A binder for this site on the bacterial septation protein SpoVG has a mixed surface to satisfy. Greasy side chains lie among lysines, histidines and exposed backbone, spread over strands and loops, so covering the nonpolar parts risks burying a polar group without a partner.

The target sequence: MQIRVKIHKVFQNTGAMKAVASVTVDEAFAIHGVKLIETNAGRFASMPNEIRKDKDGNEVHRDVCHPVSSSARKEFEDALFAAYDEVVAVKAE

The starting binder, a nanobody: EVQLVESGGGLVQAGDSLRLSCTASGRTVSNYFVAWFRQAPGKEREFVSVIHSRFGATDYADSVRGRFSISADSAKNTVYLQMNSLKPEDTAVYYCAVDLDDNYYDYISDEEYKHWGQGTQVTVSS

Structure prediction before any mutation:
């Protein structure tokens, strides 16, 4: 799977959202609204999502799209993290 | 079906503070970027501040950084802009806006936002 990442914004505050990105898969599909989230438990990609209400009226988040295997998720996230780390390293110089 | 209503504007003197509120109805907005923009007479609308409440992201235009603070009360579906050390240059109509398309490119561009409040006037006299 070929993954290309464009980092649109890096946040410098103390919140969990570190970046907003677009990810192109296999030179064929672009996924917008991908967010790099970092907590004390680690980093992950938050996919573009929508809010739905469950039968109890509680809000739940439903991904519009997502990697469908653990290996695909790892490839997707590793590419996102590498792109972010590169941008942050350049700005720290 | 999302509706945004700004409040809290007024006439103040330079150095004063004001807090603006933007209350959303119809949709919960904490999962999206909610921004403040402003437009002075004869000028283009410009970005002021943005918040993503779910993940705690904030940003500010350079002209207001250190003086303005954006926050949210998600239980009230409301975003606040605390404006301190106001200057005559801050005089404008202030608008809140939300981008409900979670395919976002650029939160500082007013073209990314399809839902806008009516605006609230802030006037800072010297």
């Amino acid at each position: 799977m070929q993954i290309r990442v464009k980092i649109h914004k890096v946040f410098q505050n103390t919140g969990a959202m570190k970046a907003v990105a677009s990810v192109t898969v296999d030179e064929a599909f672009a996924i917008h609204g991908v967010k790099l989230i970092e907590t004390n438990a680690g980093r992950f990609a938050s996919m573009p999502n929508e809010i739905r209400k469950d039968k109890d009226g509680n809000e739940v988040h439903r991904d519009v799209c997502h990697p469908v295997s653990s290996s695909a998720r790892k490839e997707f996230e590793d590419a996102l993290f590498a792109a972010y780390d590169e941008v942050v390293a350049v700005k720290a110089e | 079906e999302v509706q945004l209503v700004e409040s809290g504007g007024g006439l103040v003197q330079a150095g004063d503070s004001l807090r603006l509120s933007c209350t959303a109805s119809g949709r919960t907005v904490s999962n999206y970027f909610v921004a403040w923009f402003r437009q002075a007479p004869g000028k283009e609308r410009e970005f002021v501040s943005v918040i993503h409440s779910r993940f705690g992201a904030t940003d500010y235009a350079d002209s207001v950084r250190g003086r303005f603070s954006i926050s949210a009360d998600s239980a009230k579906n409301t975003v606040y802009l605390q404006m301190n050390s106001l200057k005559p240059e801050d005089t404008a109509v202030y608008y809140c806006a939300v981008d409900l398309d979670d395919n976002y490119y650029d939160y500082i561009s007013d073209e990314e936002y399809k839902h806008w409040g009516q605006g609230t006037q802030v006037t800072v006299s010297s």

Residues are numbered sequentially along each chain, not by an antibody scheme. Every structure and binding change here is a computational prediction, not an observation. Each variant makes one edit to the working design, the best so far, and is compared with it.

Problem: The binder's Arg54, in CDR2, hydrogen bonds to the target's Asn49 and His61 and lies against His61. Does Arg54 to Asn raise, lower or preserve predicted binding?

Solution: It lowers it sharply, and no reliable bound structure emerges. Asparagine can hydrogen bond too, but probably lacks the reach of arginine.

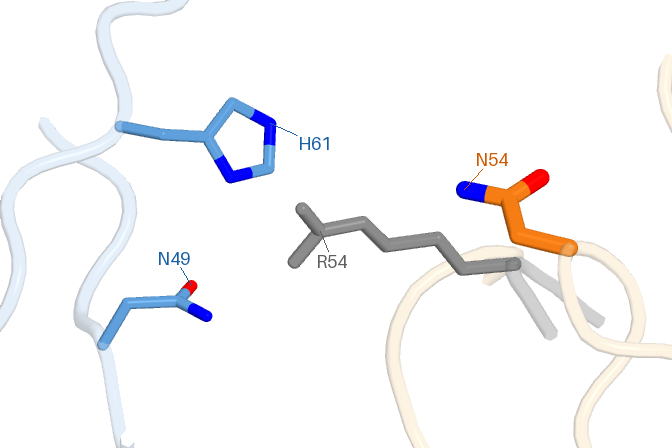
Arg54 to Asn near the target's Asn49 and His61, with the old side chain gray, the new one orange and target residues blue. In every panel, a dashed line is a polar contact in that particular model; the text goes by what most predictions agree on, which may be fewer bonds.

Problem: In CDR3, Asp102 forms a salt bridge with the target's Lys35 and hydrogen bonds to the backbone of its Asn49. Is predicted binding impaired by Asp102 to Pro?

Solution: Yes, it is impaired, and the binder's placement becomes uncertain. Proline offers neither a charge nor a hydrogen-bonding side chain, and may also constrain the loop.

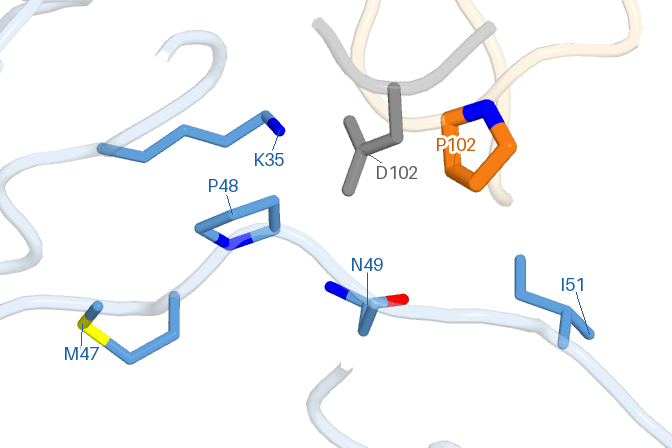
Asp102 to Pro beside the target's Lys35, Pro48 and Asn49.

Problem: Ala57 in CDR2 nestles against the target's Phe11 and Met17. Does Ala57 to Val do anything to predicted binding?

Solution: Yes, it weakens it greatly, leaving no trustworthy model of the complex. Valine suits these neighbors chemically, so the likely trouble is too little room for its branch.

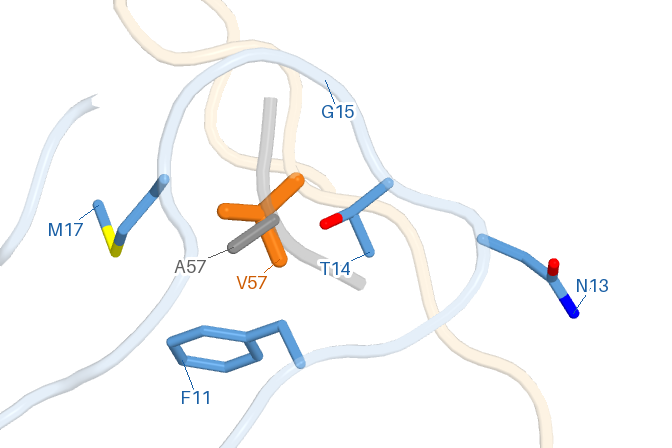
Ala57 to Val near the target's Phe11, Gly15 and Met17.

Problem: The backbone of Phe55 in CDR2 hydrogen bonds with that of the target's Ala16 and Met17, while its ring touches Met17, Lys35, Ile37 and Ser46. Does Phe55 to Ile raise, lower or preserve modelled binding?

Solution: It lowers it by a wide margin, with no dependable binding position. A shorter, branched side chain probably cannot span the patch that the ring covers.

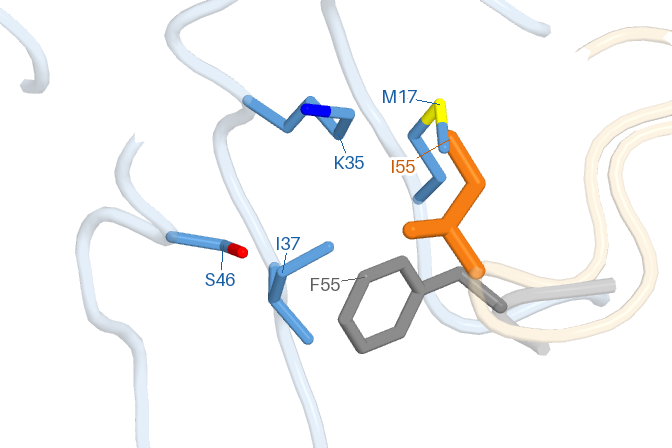
Phe55 to Ile, laid onto the earlier design's pose, with the target's Met17, Lys35, Ile37 and Ser46.

Problem: Phe33 in CDR1 rests on a nonpolar cluster of the target's Phe11, Met17 and Val20. Is predicted binding impaired by Phe33 to Leu?

Solution: Yes, and the model no longer settles on a convincing arrangement. Leucine keeps the greasiness, which suggests that the ring's size and flat shape matter.

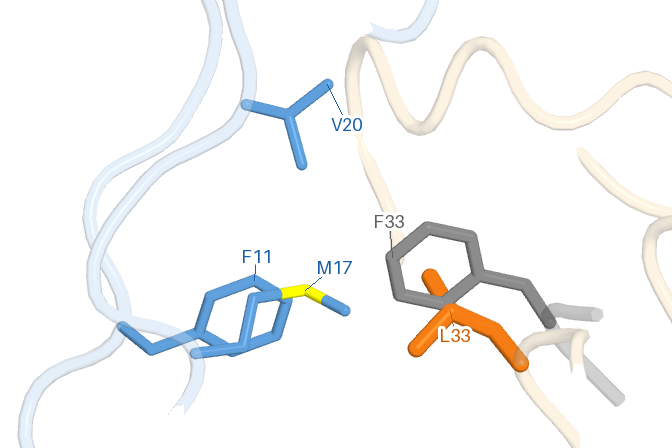
Phe33 to Leu facing the target's Phe11, Met17 and Val20.

Problem: Tyr107 in CDR3 leans on the target's Lys9 and Phe11. Does removing its hydroxyl, with Tyr107 to Phe, affect predicted binding at all?

Solution: Yes, it strengthens it, and this variant becomes the working design. The ring touches the same residues as before. The hydroxyl had no hydrogen bond to the target, so losing it may spare the cost of drawing a polar group out of water.

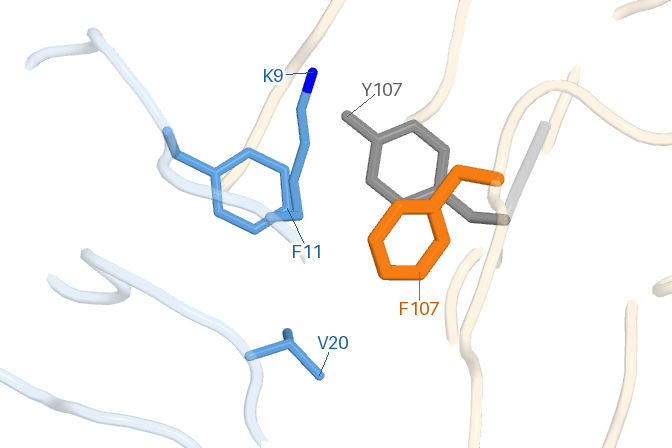
Tyr107 to Phe beside the target's Lys9, Phe11 and Val20.

Problem: His52 in CDR2 sits against the target's Met17. Does His52 to Phe raise, lower or preserve expected binding?

Solution: It roughly preserves it, and His52 stays. The new ring keeps Met17 and reaches the target's Lys35, while the binder's Phe55 loses touch with that lysine. The gain and loss may simply cancel.

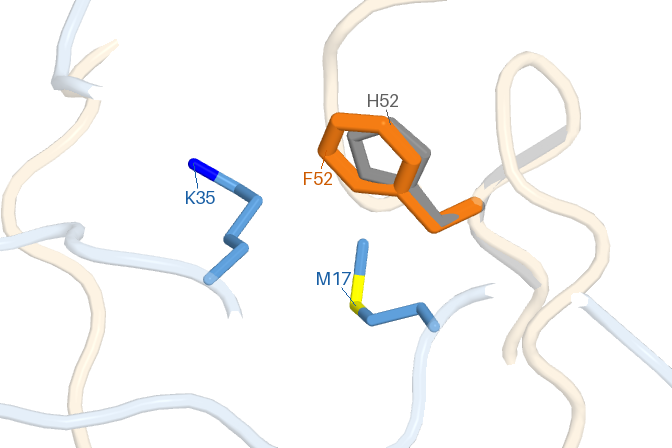
His52 to Phe near the target's Met17 and Lys35.

Problem: Tyr104 in CDR3 only grazes the target's Val20. Is predicted binding impaired by Tyr104 to Ile?

Solution: Not at all; it is enhanced, and Ile104 joins the working design. Isoleucine merely brushes the target's Val20 and Gly33, so its own contacts do not explain the gain. Elsewhere, the binder's Tyr32 gains a hydrogen bond to the target's Ile51 backbone and Asp102 settles against the target's Pro48, while Phe55 leaves Lys35. The loops may be seating differently.

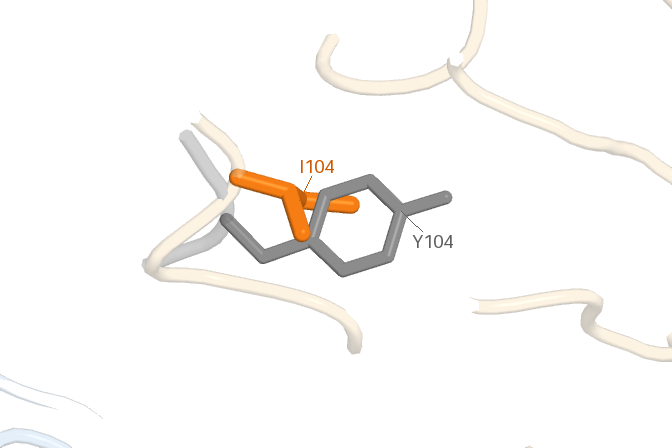
Tyr104 to Ile, with no target residue close enough to be drawn.

Problem: The binder's Phe33 still covers the target's Phe11, Met17 and Val20. Does Phe33 to Ile do anything to computed binding?

Solution: Yes, it weakens it. Isoleucine makes no lasting contact with the target, and CDR1 shifts: the binder's Asn31 loses its hydrogen bond to Asn49, and its Arg27 approaches the target's like-charged Lys53. As with leucine, a smaller aliphatic group seems unable to replace the ring.

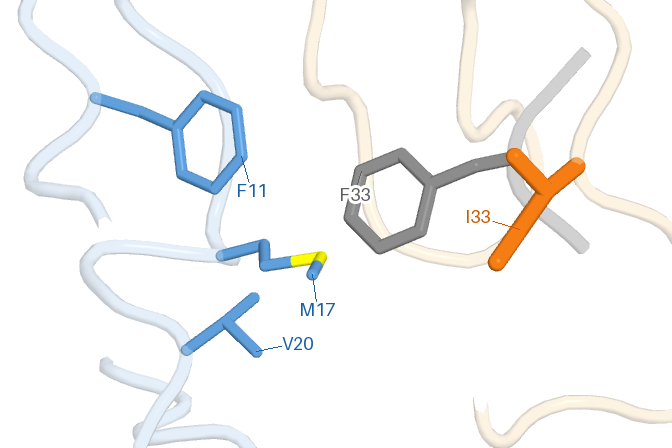
Phe33 to Ile with the target's Phe11, Met17 and Val20.

Problem: Asn31 in CDR1 hydrogen bonds to the target's Asn49 and touches its Ile51 and His61. Does Asn31 to Leu raise, lower or preserve predicted binding?

Solution: It lowers it steeply, and the binder cannot be placed with confidence. Leucine is similar in size but has no amide, so it probably leaves polar target groups without a partner.

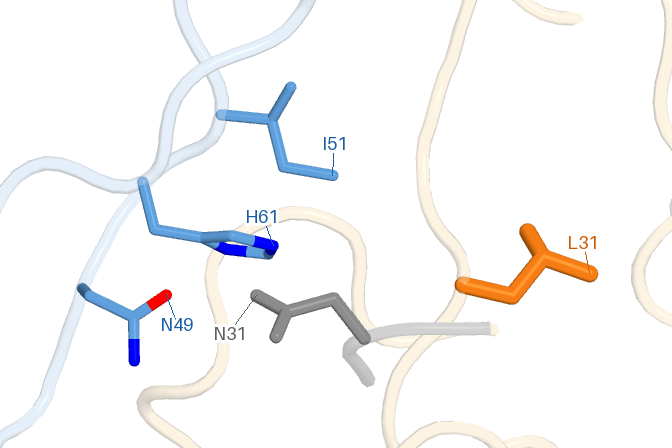
Asn31 to Leu, laid onto the earlier design's pose, with the target's Asn49, Ile51 and His61.

Problem: The binder's Phe55 now contacts the target's Met17, Ile37 and Ser46, alongside its backbone hydrogen bonds. Is modelled binding impaired by Phe55 to Trp?

Solution: No, it is enhanced, and the edit is carried forward. Tryptophan retains the backbone bonds and the contacts with Met17 and Ile37, and trades Ser46 for the target's Phe44. The binder's Thr28 also meets the target's Ile51. The broader ring system likely fills this nonpolar patch better.

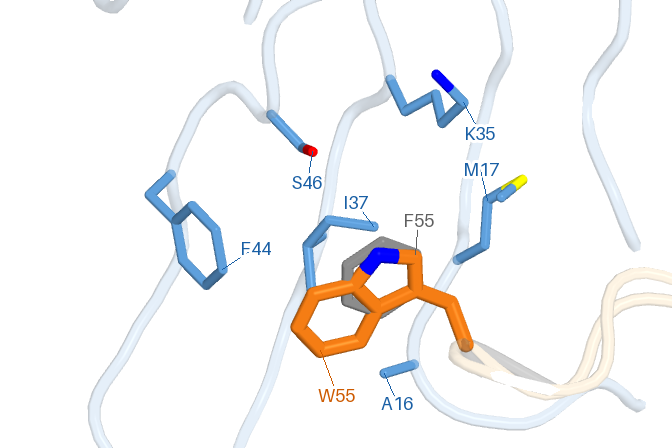
Phe55 to Trp among the target's Met17, Ile37, Phe44 and Ser46.

Problem: The binder's Asp102 now pairs with the target's Lys35, rests on Pro48 and hydrogen bonds to Asn49. Does Asp102 to Thr affect predicted binding at all?

Solution: Yes, it weakens it greatly. Threonine stays against Pro48 and bonds to the Asn49 backbone, but the salt bridge gives way to a backbone hydrogen bond with Lys35. CDR1 also loses contacts with the target's Ile51 and His61. As with proline, the missing charge is a likely cause.

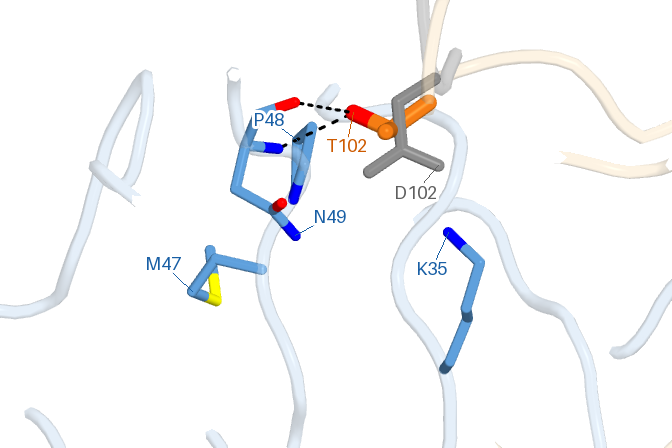
Asp102 to Thr beside the target's Lys35, Pro48 and Asn49.

Problem: The binder's Trp55 spans the target's Met17, Ile37 and Phe44. Does Trp55 to Tyr raise, lower or preserve expected binding?

Solution: It lowers it, so Trp55 remains. Tyrosine keeps the backbone bonds and touches Ala16, Met17 and Ile37, but misses Phe44, and CDR1 loosens its hold. Of the residues tried here, only tryptophan reaches Phe44, which may account for its advantage.

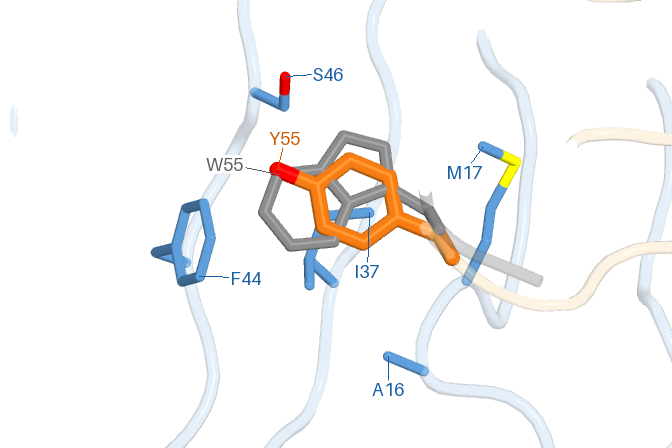
Trp55 to Tyr with the target's Ala16, Met17, Ile37 and Phe44.

Problem: The binder's Phe107 lies against the target's Lys9 and Phe11. Is predicted binding impaired by Phe107 to Leu?

Solution: No, it is about preserved, and the working design keeps Phe107. Leucine touches the same residues. Taken with the earlier loss of the hydroxyl, this suggests that the spot needs a nonpolar group, aromatic or not.

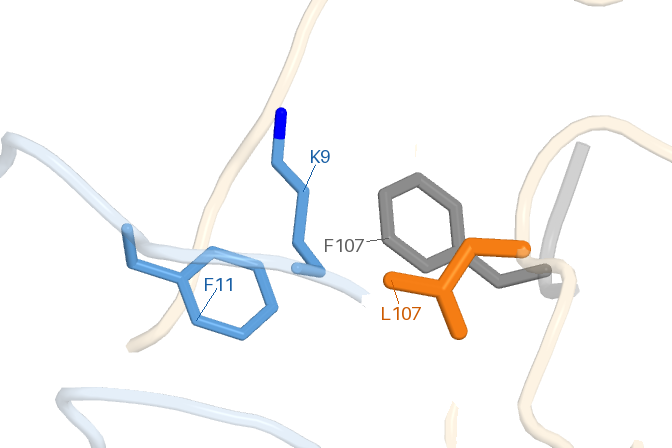
Phe107 to Leu beside the target's Lys9 and Phe11.

Problem: Tyr105 in CDR3 is in contact with the target's His8 and His32. Does Tyr105 to Trp do anything to computed binding?

Solution: Yes, it weakens it severely, although tryptophan still touches both histidines. Farther away, the binder's Thr28 and Asn31 lose hydrogen bonds to Glu59 and Asn49, and its Arg65 nears the target's Lys9, another positive charge. New backbone hydrogen bonds do not compensate. The bulkier ring may push the whole binder askew.

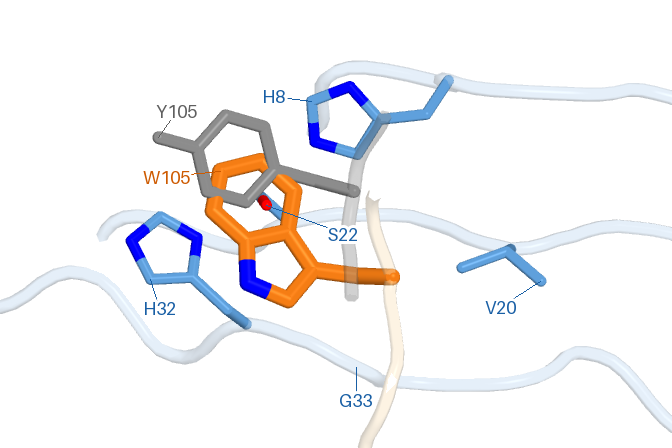
Tyr105 to Trp near the target's His8, Val20 and His32.

Problem: In the working design, Arg54 lies along the target's His61 and hydrogen bonds to it. Does Arg54 to Leu raise, lower or preserve predicted binding?

Solution: It lowers it. Leucine hardly reaches His61, the hydrogen bond is gone, and the binder's Thr28 slips off the target's Ile51. With both a polar and a nonpolar shorter residue faring worse, the position appears to need arginine's length and polar tip together.

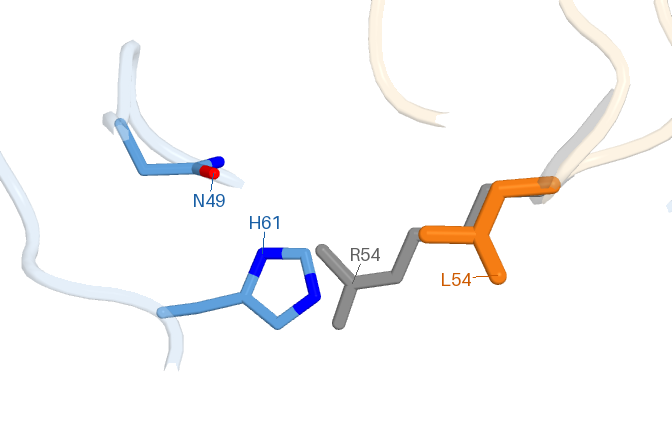
Arg54 to Leu near the target's Asn49 and His61.

Problem: The binder's Asp102 still engages the target's Lys35, Pro48 and Asn49. Is predicted binding impaired by Asp102 to Asn, which keeps the shape but removes the charge?

Solution: Yes, heavily. Asparagine hydrogen bonds to Asn49 and, through backbone, to Lys35, but the salt bridge and the Pro48 contact disappear. The binder's Asn31 also loses its hydrogen bonds to Asn49 and His61. This close substitution is the best evidence that the negative charge itself matters.

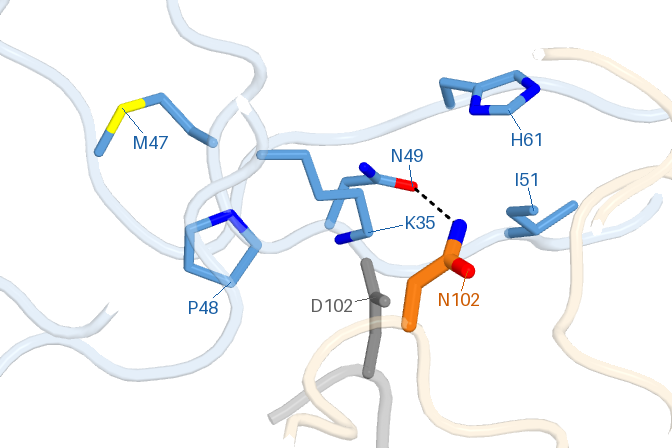
Asp102 to Asn with the target's Lys35, Pro48, Asn49 and His61.

The best design overall carries Tyr107 to Phe, Tyr104 to Ile and Phe55 to Trp. It is predicted to bind far better than the starting nanobody, with moderate confidence in the modelled interface.

Its sequence: EVQLVESGGGLVQAGDSLRLSCTASGRTVSNYFVAWFRQAPGKEREFVSVIHSRWGATDYADSVRGRFSISADSAKNTVYLQMNSLKPEDTAVYYCAVDLDDNIYDFISDEEYKHWGQGTQVTVSS

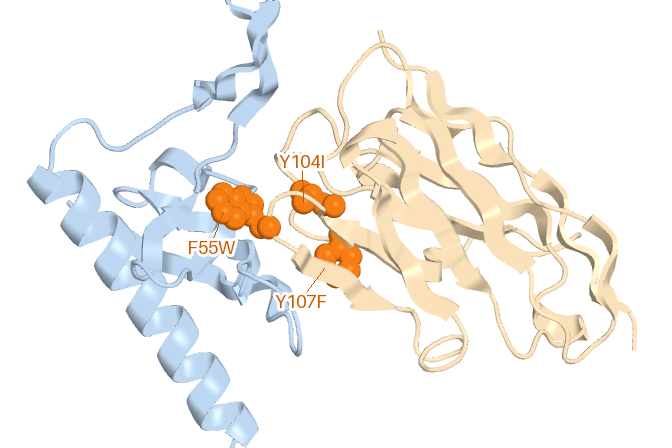
The whole final complex, with the target pale blue, the binder pale orange and side chains that differ from the start as orange spheres.

On the nonpolar side of this site, the predictions favor rings fitted around the target's Met17. Binder position 55 does best with tryptophan, which extends to Ile37 and Phe44 while its backbone pairs with the target's loop. Position 33 prefers phenylalanine over the target's Phe11 and Val20, and position 57 a small alanine. Position 107 takes phenylalanine or leucine, and position 52 histidine or phenylalanine. Isoleucine is favored over tyrosine at 104, probably for indirect reasons.

On the polar side, they favor a negative charge at binder position 102 facing the target's Lys35, an amide at 31 for Asn49 and His61, and a long arginine at 54 for His61. What they disfavor is neutralizing Asp102, replacing those polar partners with leucine, swapping the rings at 33 and 55 for aliphatic groups, and adding bulk at 57 or 105.